The target was a bacterial DUF4357 domain-containing protein.

Target sequence: MRNGQGIYANYKGRTYQAAVYSTGIIRLRGKKYLTPTAAAMSIVDSRTRNGWTFWMYKDGKGNLVPLKKLRK

Starting nanobody, numbered sequentially along the chain: QVKLQESGGGLVQPGESLTLSCAVSVRIFSILSMGWYRQAPGKQREMVASINSDGYADYLDSVKGRFTVSRDNTKNTVKLQMNSLKPEDTAIYYCNAVYLRSNRLREYWGQGTQVTVSS

The two are predicted to dock like this:
């Protein structure tokens, strides 16, 4: 995965776009997050959200899939 | 039909500034996530800046502090102010819009505008 790989989410009718680096660090809205869940929690106004299912990315075939599909 | 059109590219000297503009023809502009990407010859396209529908911006580390992205929901435009330009910023710059609904991602791309910073 190259630096700046796009990841996407929809929350309350808005589309959020973030970048993920090969290190796993996520850049969103001018801040860095160590985990997908931490990044998701910066957006959602609830105390729980699984970032691995909240964030989506386009795979090599162009399909939009949850970020958890990166885990083998 | 959704169309994105970039403008404002050109040839400049190191240290100079350029303003890129992107005109977007769509009713749902205010809910889109907007971004600027760049691609230099022989390199992968990279996200330079993004600005979500809530107005918060994000930047690639190498441009942070030099570039500023903004959006005008009244005029359906996105701008990228590029200050203190360096030869390393030379690339084709693309305007991008994304809309995710019902697990469908719609992506829109402009045709690109060339920015050349002389060495």
């Amino acid at each position: 995965m190259r630096n700046g790989q796009g990841i996407y989410a929809n929350y309350k009718g808005r589309t959020y776009q973030a970048a993920v680096y090969s290190t796993g660090i996520i850049r969103l809205r001018g801040k860095k997050y160590l985990t997908p869940t931490a990044a998701a929690m910066s957006i959602v106004d609830s105390r729980t959200r699984n970032g691995w299912t909240f964030w989506m990315y386009k795979d090599g075939k162009g399909n939009l899939v949850p970020l958890k599909k990166l885990r083998k | 039909q959704v169309k994105l059109q970039e403008s404002g590219g050109g040839l400049v000297q190191p240290g100079e500034s350029l303003t890129l503009s992107c005109a977007v023809s769509v009713r749902i502009f205010s809910i889109l996530s907007m971004g600027w990407y760049r691609q230099a010859p022989g390199k992968q396209r990279e996200m330079v800046a993004s600005i979500n529908s809530d107005g918060y911006a994000d930047y690639l580390d190498s441009v942070k502090g030099r570039f500023t992205v903004s959006r005008d929901n009244t005029k359906n435009t996105v701008k990228l102010q590029m200050n203190s330009l360096k030869p390393e910023d030379t690339a084709i710059y693309y305007c991008n819009a994304v809309y995710l609904r019902s697990n469908r991602l719609r992506e829109y791309w402009g045709q690109g505008t060339q920015v050349t910073v002389s060495s």

All structures were modelled, and every statement about binding is a prediction drawn from them, not a measurement.

The first design had proline in place of Tyr56, a CDR2 residue that lay against the target's Arg29. With proline there, the binder was predicted to bind better, and this became the best design so far. Pro56 still touched Arg29, while the binder's Ile31 gained contact with target Arg14, and its Ser33 with target Tyr16 and the Gln17 backbone. Proline restricts the backbone and may have held the loop in a favorable shape.

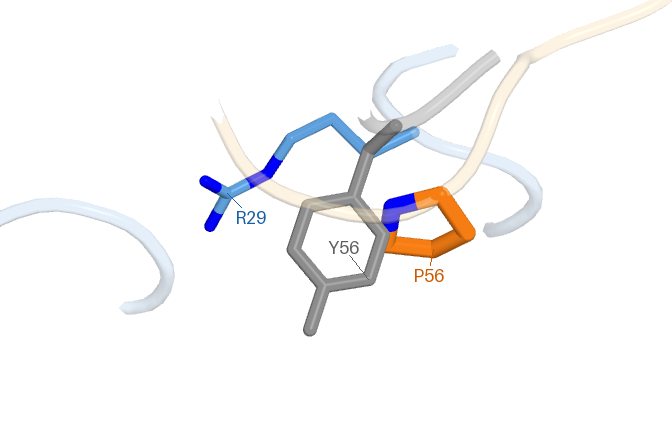
Proline in place of Tyr56 beside target Arg29, with the old side chain gray, the new one orange and target residues blue. Only one of the repeated predictions is pictured each time, with dashes for its possible hydrogen bonds; a bond that most other predictions lack is treated as absent in the text.

Next came phenylalanine in place of Asp58, a CDR2 residue that rested on target Arg27 through Gly30, forming a salt bridge with Arg27 and a hydrogen bond to the Gly30 backbone. Incorporating it was predicted to reduce affinity sharply. No reliable bound arrangement emerged, perhaps because a bulky, nonpolar ring could make neither bond.

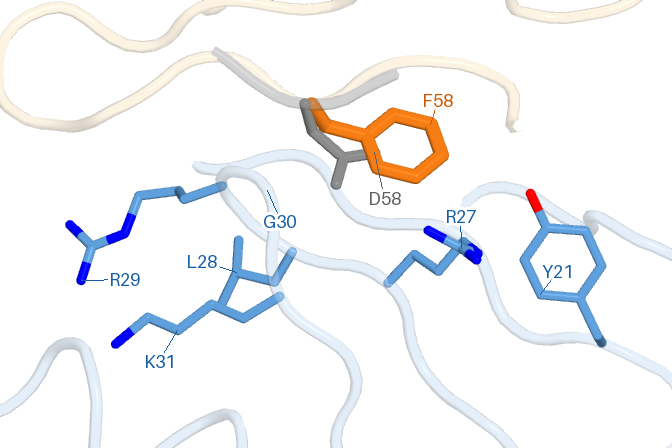
Phenylalanine in place of Asp58, with target Arg27, Leu28, Arg29 and Gly30.

Another design combined lysine in place of that same Asp58 with arginine in place of Tyr59, whose backbone hydrogen-bonded to target Arg27. One would expect this variant to bind far more weakly than the best design so far. Lys58 moved to target Ala19, and Arg59 found no lasting partner. Positive charges probably suited this arginine-rich patch poorly, though the two mutations could not be judged separately.

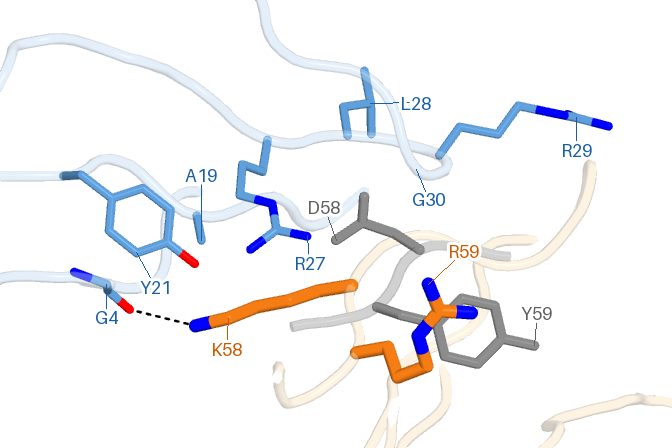
Lysine in place of Asp58 and arginine in place of Tyr59, with target Ala19, Arg27 and Arg29.

Proline in place of Leu32 was paired with isoleucine in place of Asn96. Leu32, in CDR1, grazed target Thr15, and Asn96, in CDR3, hydrogen-bonded to target Gln17. With both mutations, the binder was predicted to bind worse. Ile96 made no consistent contact, and the binder's Ser33 also lost its hydrogen bonds to Gln17. Either the missing amide or a proline-distorted CDR1 could have been responsible.

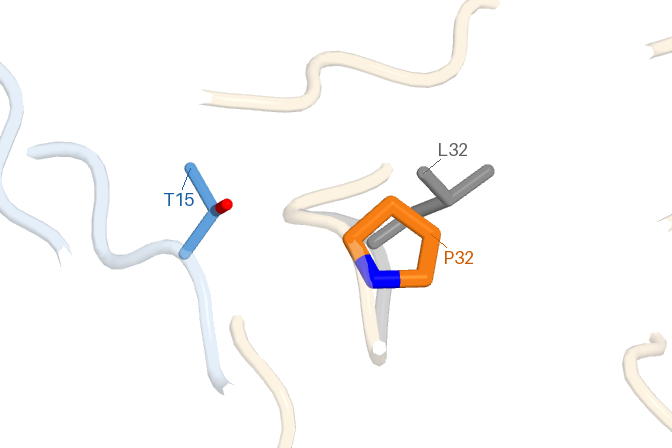
Proline in place of Leu32, with target Thr15.

The next mutation was aspartate in place of Pro56, which sat against target Arg29. Incorporating it was expected to lower affinity greatly. Asp56 did form a salt bridge with Arg29, but the binder's Ile31 lost its contacts with target Arg14 and the Thr15 backbone. Loop shape seemed to matter more here than complementary charge.

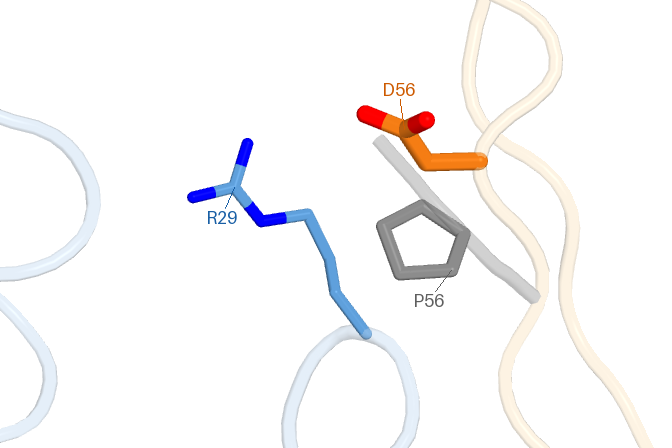
Aspartate in place of Pro56, with target Arg29.

Methionine in place of Pro56 was then tried with glutamine in place of Tyr99, a CDR3 residue that only brushed target Thr15. One would expect much weaker binding than with the best design so far. Met56 still touched target Arg29 and Gln99 stayed peripheral, but the Ile31 and Ser33 contacts that had arrived with proline disappeared. This again suggested a role for proline, although Gln99 may have contributed.

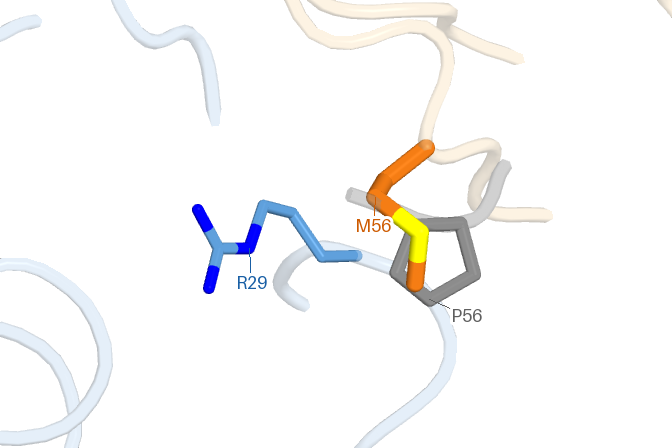
Methionine in place of Pro56, with target Arg29.

The following design had serine in place of Leu105, a CDR3 residue nestled against target Tyr8, Lys58 and Leu64. With serine there, the binder was predicted to bind worse. Ser105 reached only Leu64, and the binder's Leu100 lost its backbone hydrogen bond to target Asn10. A small polar side chain probably left this largely nonpolar surface poorly covered.

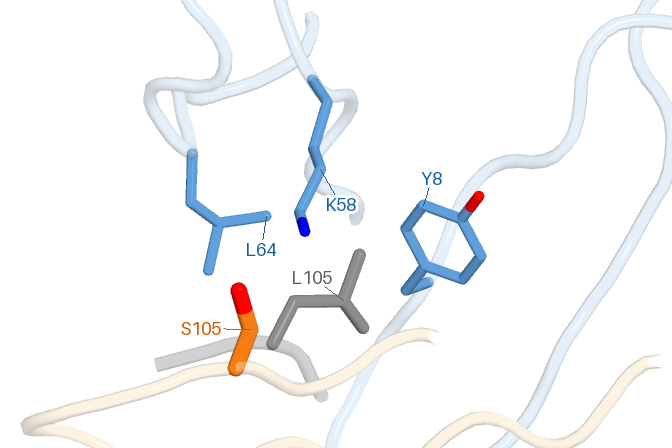
Serine in place of Leu105, with target Tyr8, Lys58 and Leu64.

Arginine in place of Tyr99 changed the residue that skimmed target Thr15. Incorporating it was predicted to leave affinity about the same, and it was not kept. Arg99 touched Thr15 just as lightly, suggesting that this side chain contributed little to the interface.

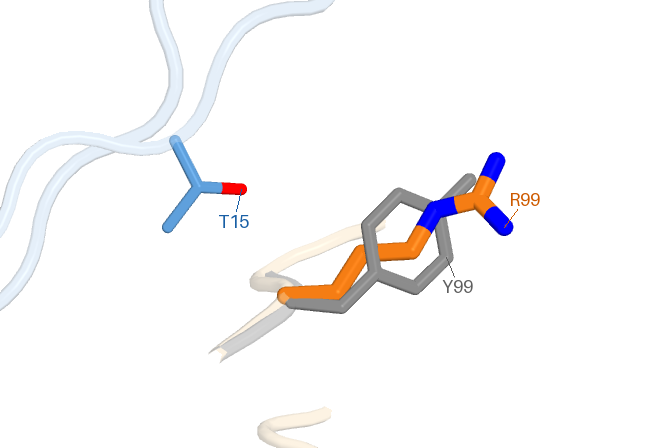
Arginine in place of Tyr99, with target Thr15.

Next was leucine in place of Ser33, a CDR1 residue that touched target Thr15, Tyr16 and Gln17 and hydrogen-bonded to the last of these. One would expect this variant to bind more weakly than the best design so far. Leu33 still met Thr15 and Gln17 but made no hydrogen bonds, and the binder's Ile31 lost its backbone bond to Thr15. The larger side chain may have crowded CDR1 away from the target strand.

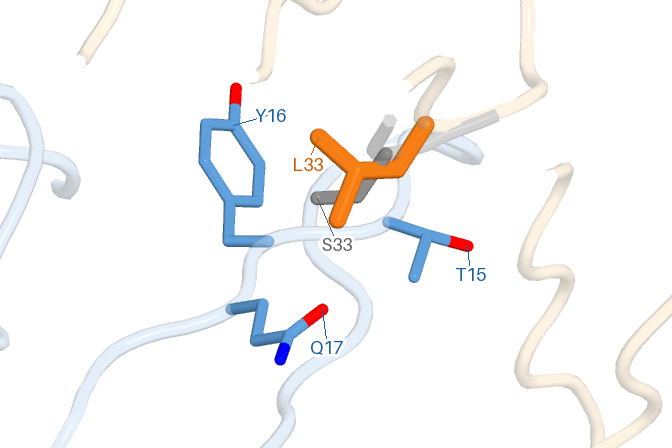
Leucine in place of Ser33, with target Thr15, Tyr16 and Gln17.

Serine in place of Ile28 came together with glutamine in place of Ser50. Ile28, in CDR1, had no stable target contact, and Ser50, in CDR2, scarcely reached target Gln17. With both mutations, the binder was predicted to bind better, and this became the best design so far. Ser28 stayed off the target, while Gln50 settled against Gln17 and the binder's Ser33 gave up some contacts. The binder's Asp58 gained a hydrogen bond to the target's Arg29 backbone, and its Asp61 now formed the salt bridge with target Arg27. Glutamine's longer reach may have helped, but neither mutation was tested alone.

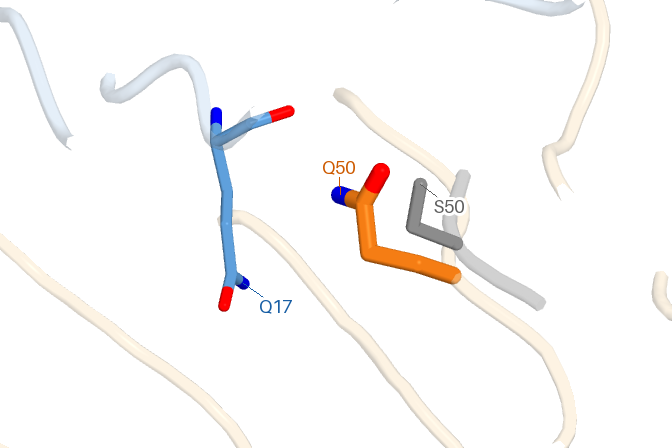
Glutamine in place of Ser50, with target Gln17.

The next design had leucine in place of Phe29, a CDR1 residue with no persistent target contact. Incorporating it was predicted to cut affinity severely, and no convincing complex was obtained. Target contacts did not explain this; the ring may have supported CDR1 from within the nanobody.

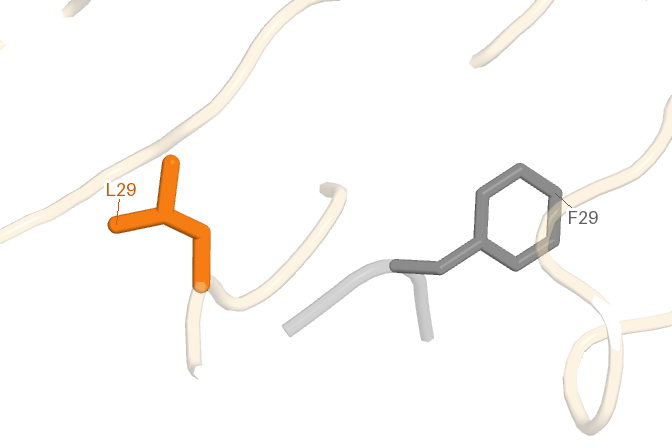
Leucine in place of Phe29, laid onto the earlier design's pose, with no target residue close enough to draw.

Aspartate in place of Leu105 returned to the residue lying on target Tyr8, Lys58 and Leu64. One would expect this variant to bind far more weakly than the best design so far. It had no dependable binding position, despite the nearby lysine. As with serine, nonpolar contact was probably lost, here with the added cost of burying a charge.

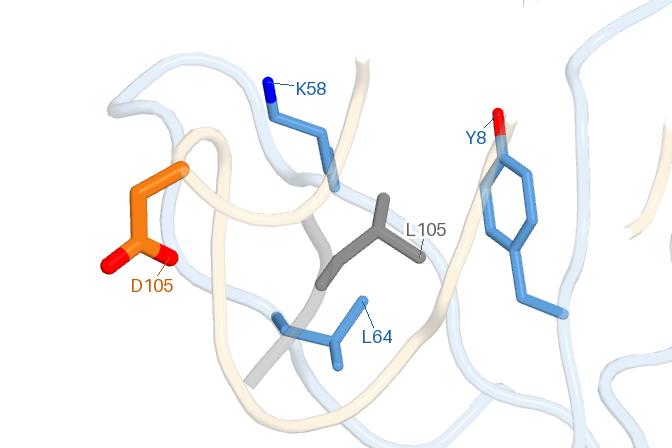
Aspartate in place of Leu105, laid onto the earlier design's pose, with target Tyr8, Lys58 and Leu64.

Asparagine in place of Asp58 was combined with glycine in place of Tyr99. Asp58 lay along target Arg27 to Arg29 and hydrogen-bonded to the Arg29 and Gly30 backbone, while Tyr99 grazed target Thr15. With these mutations, the binder was predicted to bind far worse. Asn58 kept those hydrogen bonds, so the contacts offered little explanation. Losing negative charge near the arginines, or loosening CDR3 with glycine, could have been the cause.

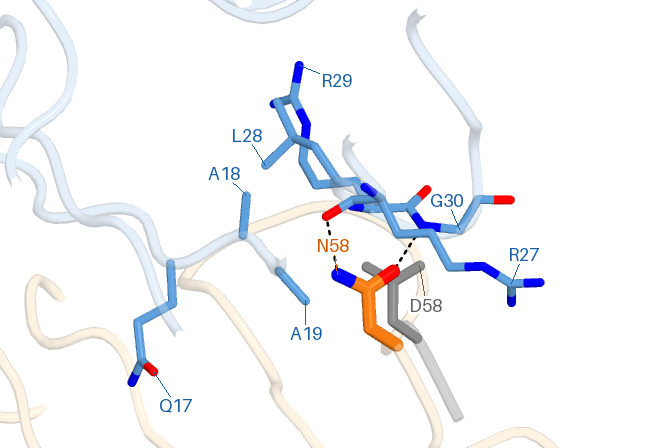
Asparagine in place of Asp58, with target Arg27, Leu28, Arg29 and Gly30.

Glycine in place of Asp58, on its own, removed the side chain from that same target loop. Incorporating it was expected to reduce affinity greatly. Gly58 retained only a glancing contact with target Gly30. Every replacement tried here had given up the carboxylate, suggesting that its charge mattered alongside its fit.

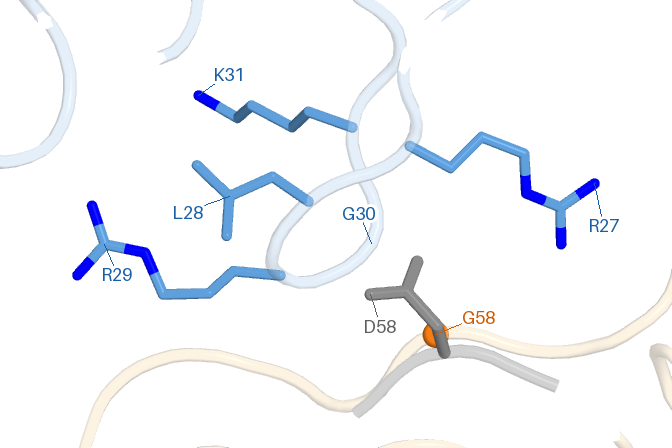
Glycine in place of Asp58, with target Arg27, Leu28, Arg29 and Gly30.

Then came lysine in place of Leu100, a CDR3 residue that lay on target Tyr8, Ala9, Asn10 and Leu64, its backbone hydrogen-bonding to target Asn10 and Thr15. One would expect far weaker binding than with the best design so far. The variant could not be placed on the target with confidence. A charged side chain was probably unwelcome at this snug, uncharged site.

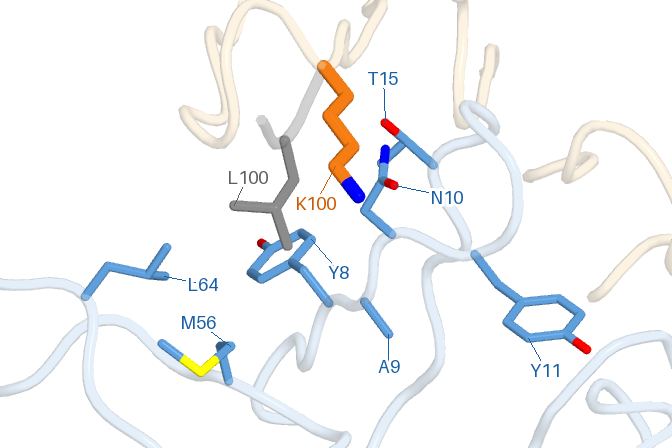
Lysine in place of Leu100, laid onto the earlier design's pose, with target Tyr8, Ala9, Asn10 and Leu64.

Another design had glycine in place of Asp54, a CDR2 residue that hydrogen-bonded to target Tyr16 and formed a salt bridge with target Arg29. With glycine there, the binder was predicted to bind worse. Gly54 hardly reached Arg29, and the binder's Asp58 lost contact with target Leu28. The missing salt bridge was a likely cause.

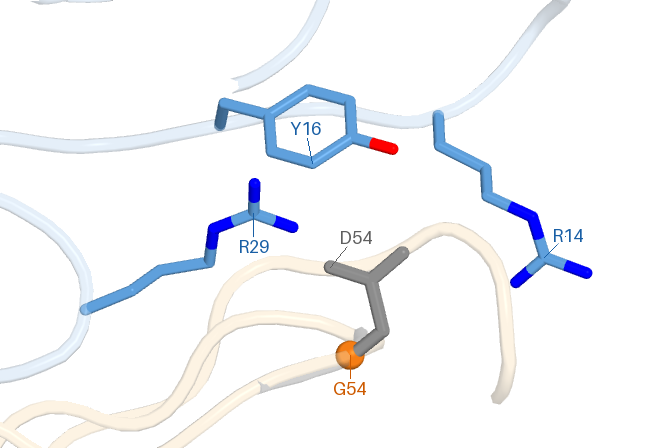
Glycine in place of Asp54, with target Arg14, Tyr16 and Arg29.

Tyrosine in place of Ser53 altered a CDR2 residue resting against target Arg14. Incorporating it was predicted to boost affinity, and the mutation was kept. Tyr53 also lay against Arg14, and the binder's Ile31 gained a backbone hydrogen bond to target Thr15, though its Asp54 lost the bond to target Tyr16. An aromatic ring probably gave the arginine a broader surface to lie on.

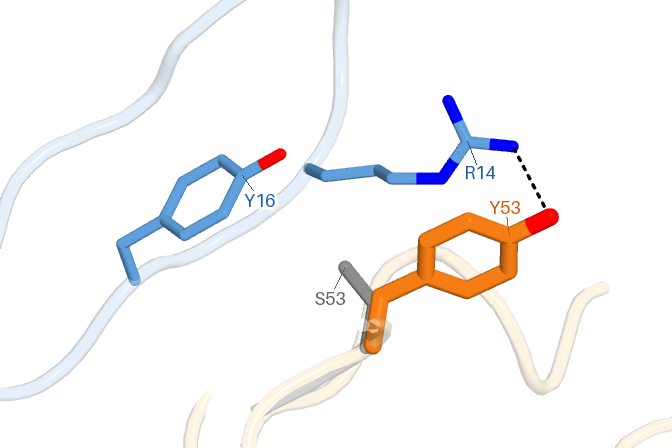
Tyrosine in place of Ser53, with target Arg14 and Tyr16.

That design was the best overall. It carried Ser28, Gln50, Tyr53 and Pro56, had a confidently modelled interface, and was predicted to bind far better than the starting nanobody.

Final sequence: QVKLQESGGGLVQPGESLTLSCAVSVRSFSILSMGWYRQAPGKQREMVAQINYDGPADYLDSVKGRFTVSRDNTKNTVKLQMNSLKPEDTAIYYCNAVYLRSNRLREYWGQGTQVTVSS

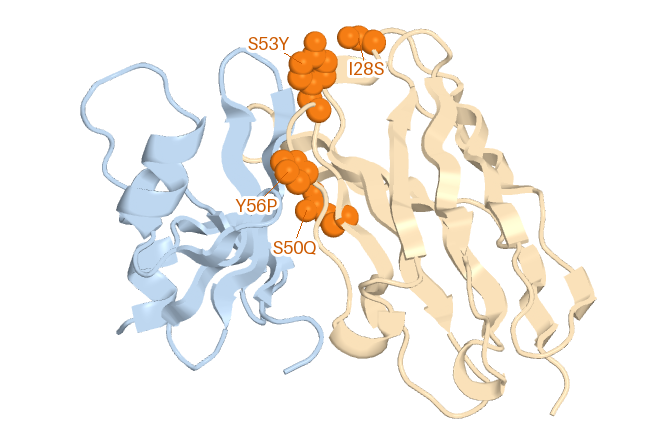
The whole final complex, with the target pale blue, the binder pale orange and side chains that differ from the start as orange spheres.

The predictions favored a binder whose CDR2 met the target's arginines with aspartates at 54 and 58, proline at 56 and tyrosine at 53. In CDR3, they favored nonpolar leucines at 100 and 105 over target Tyr8 and Leu64. Along the target strand from Arg14 to Gln17, they favored a small serine at binder position 33 and possibly glutamine at 50, which was tested only alongside Ser28. They also favored keeping the binder's Phe29, although it lay off the interface, while position 99 tolerated arginine. They argued against replacing Asp58, putting polar or charged side chains at the CDR3 leucines, and trading Pro56 for an extra salt bridge.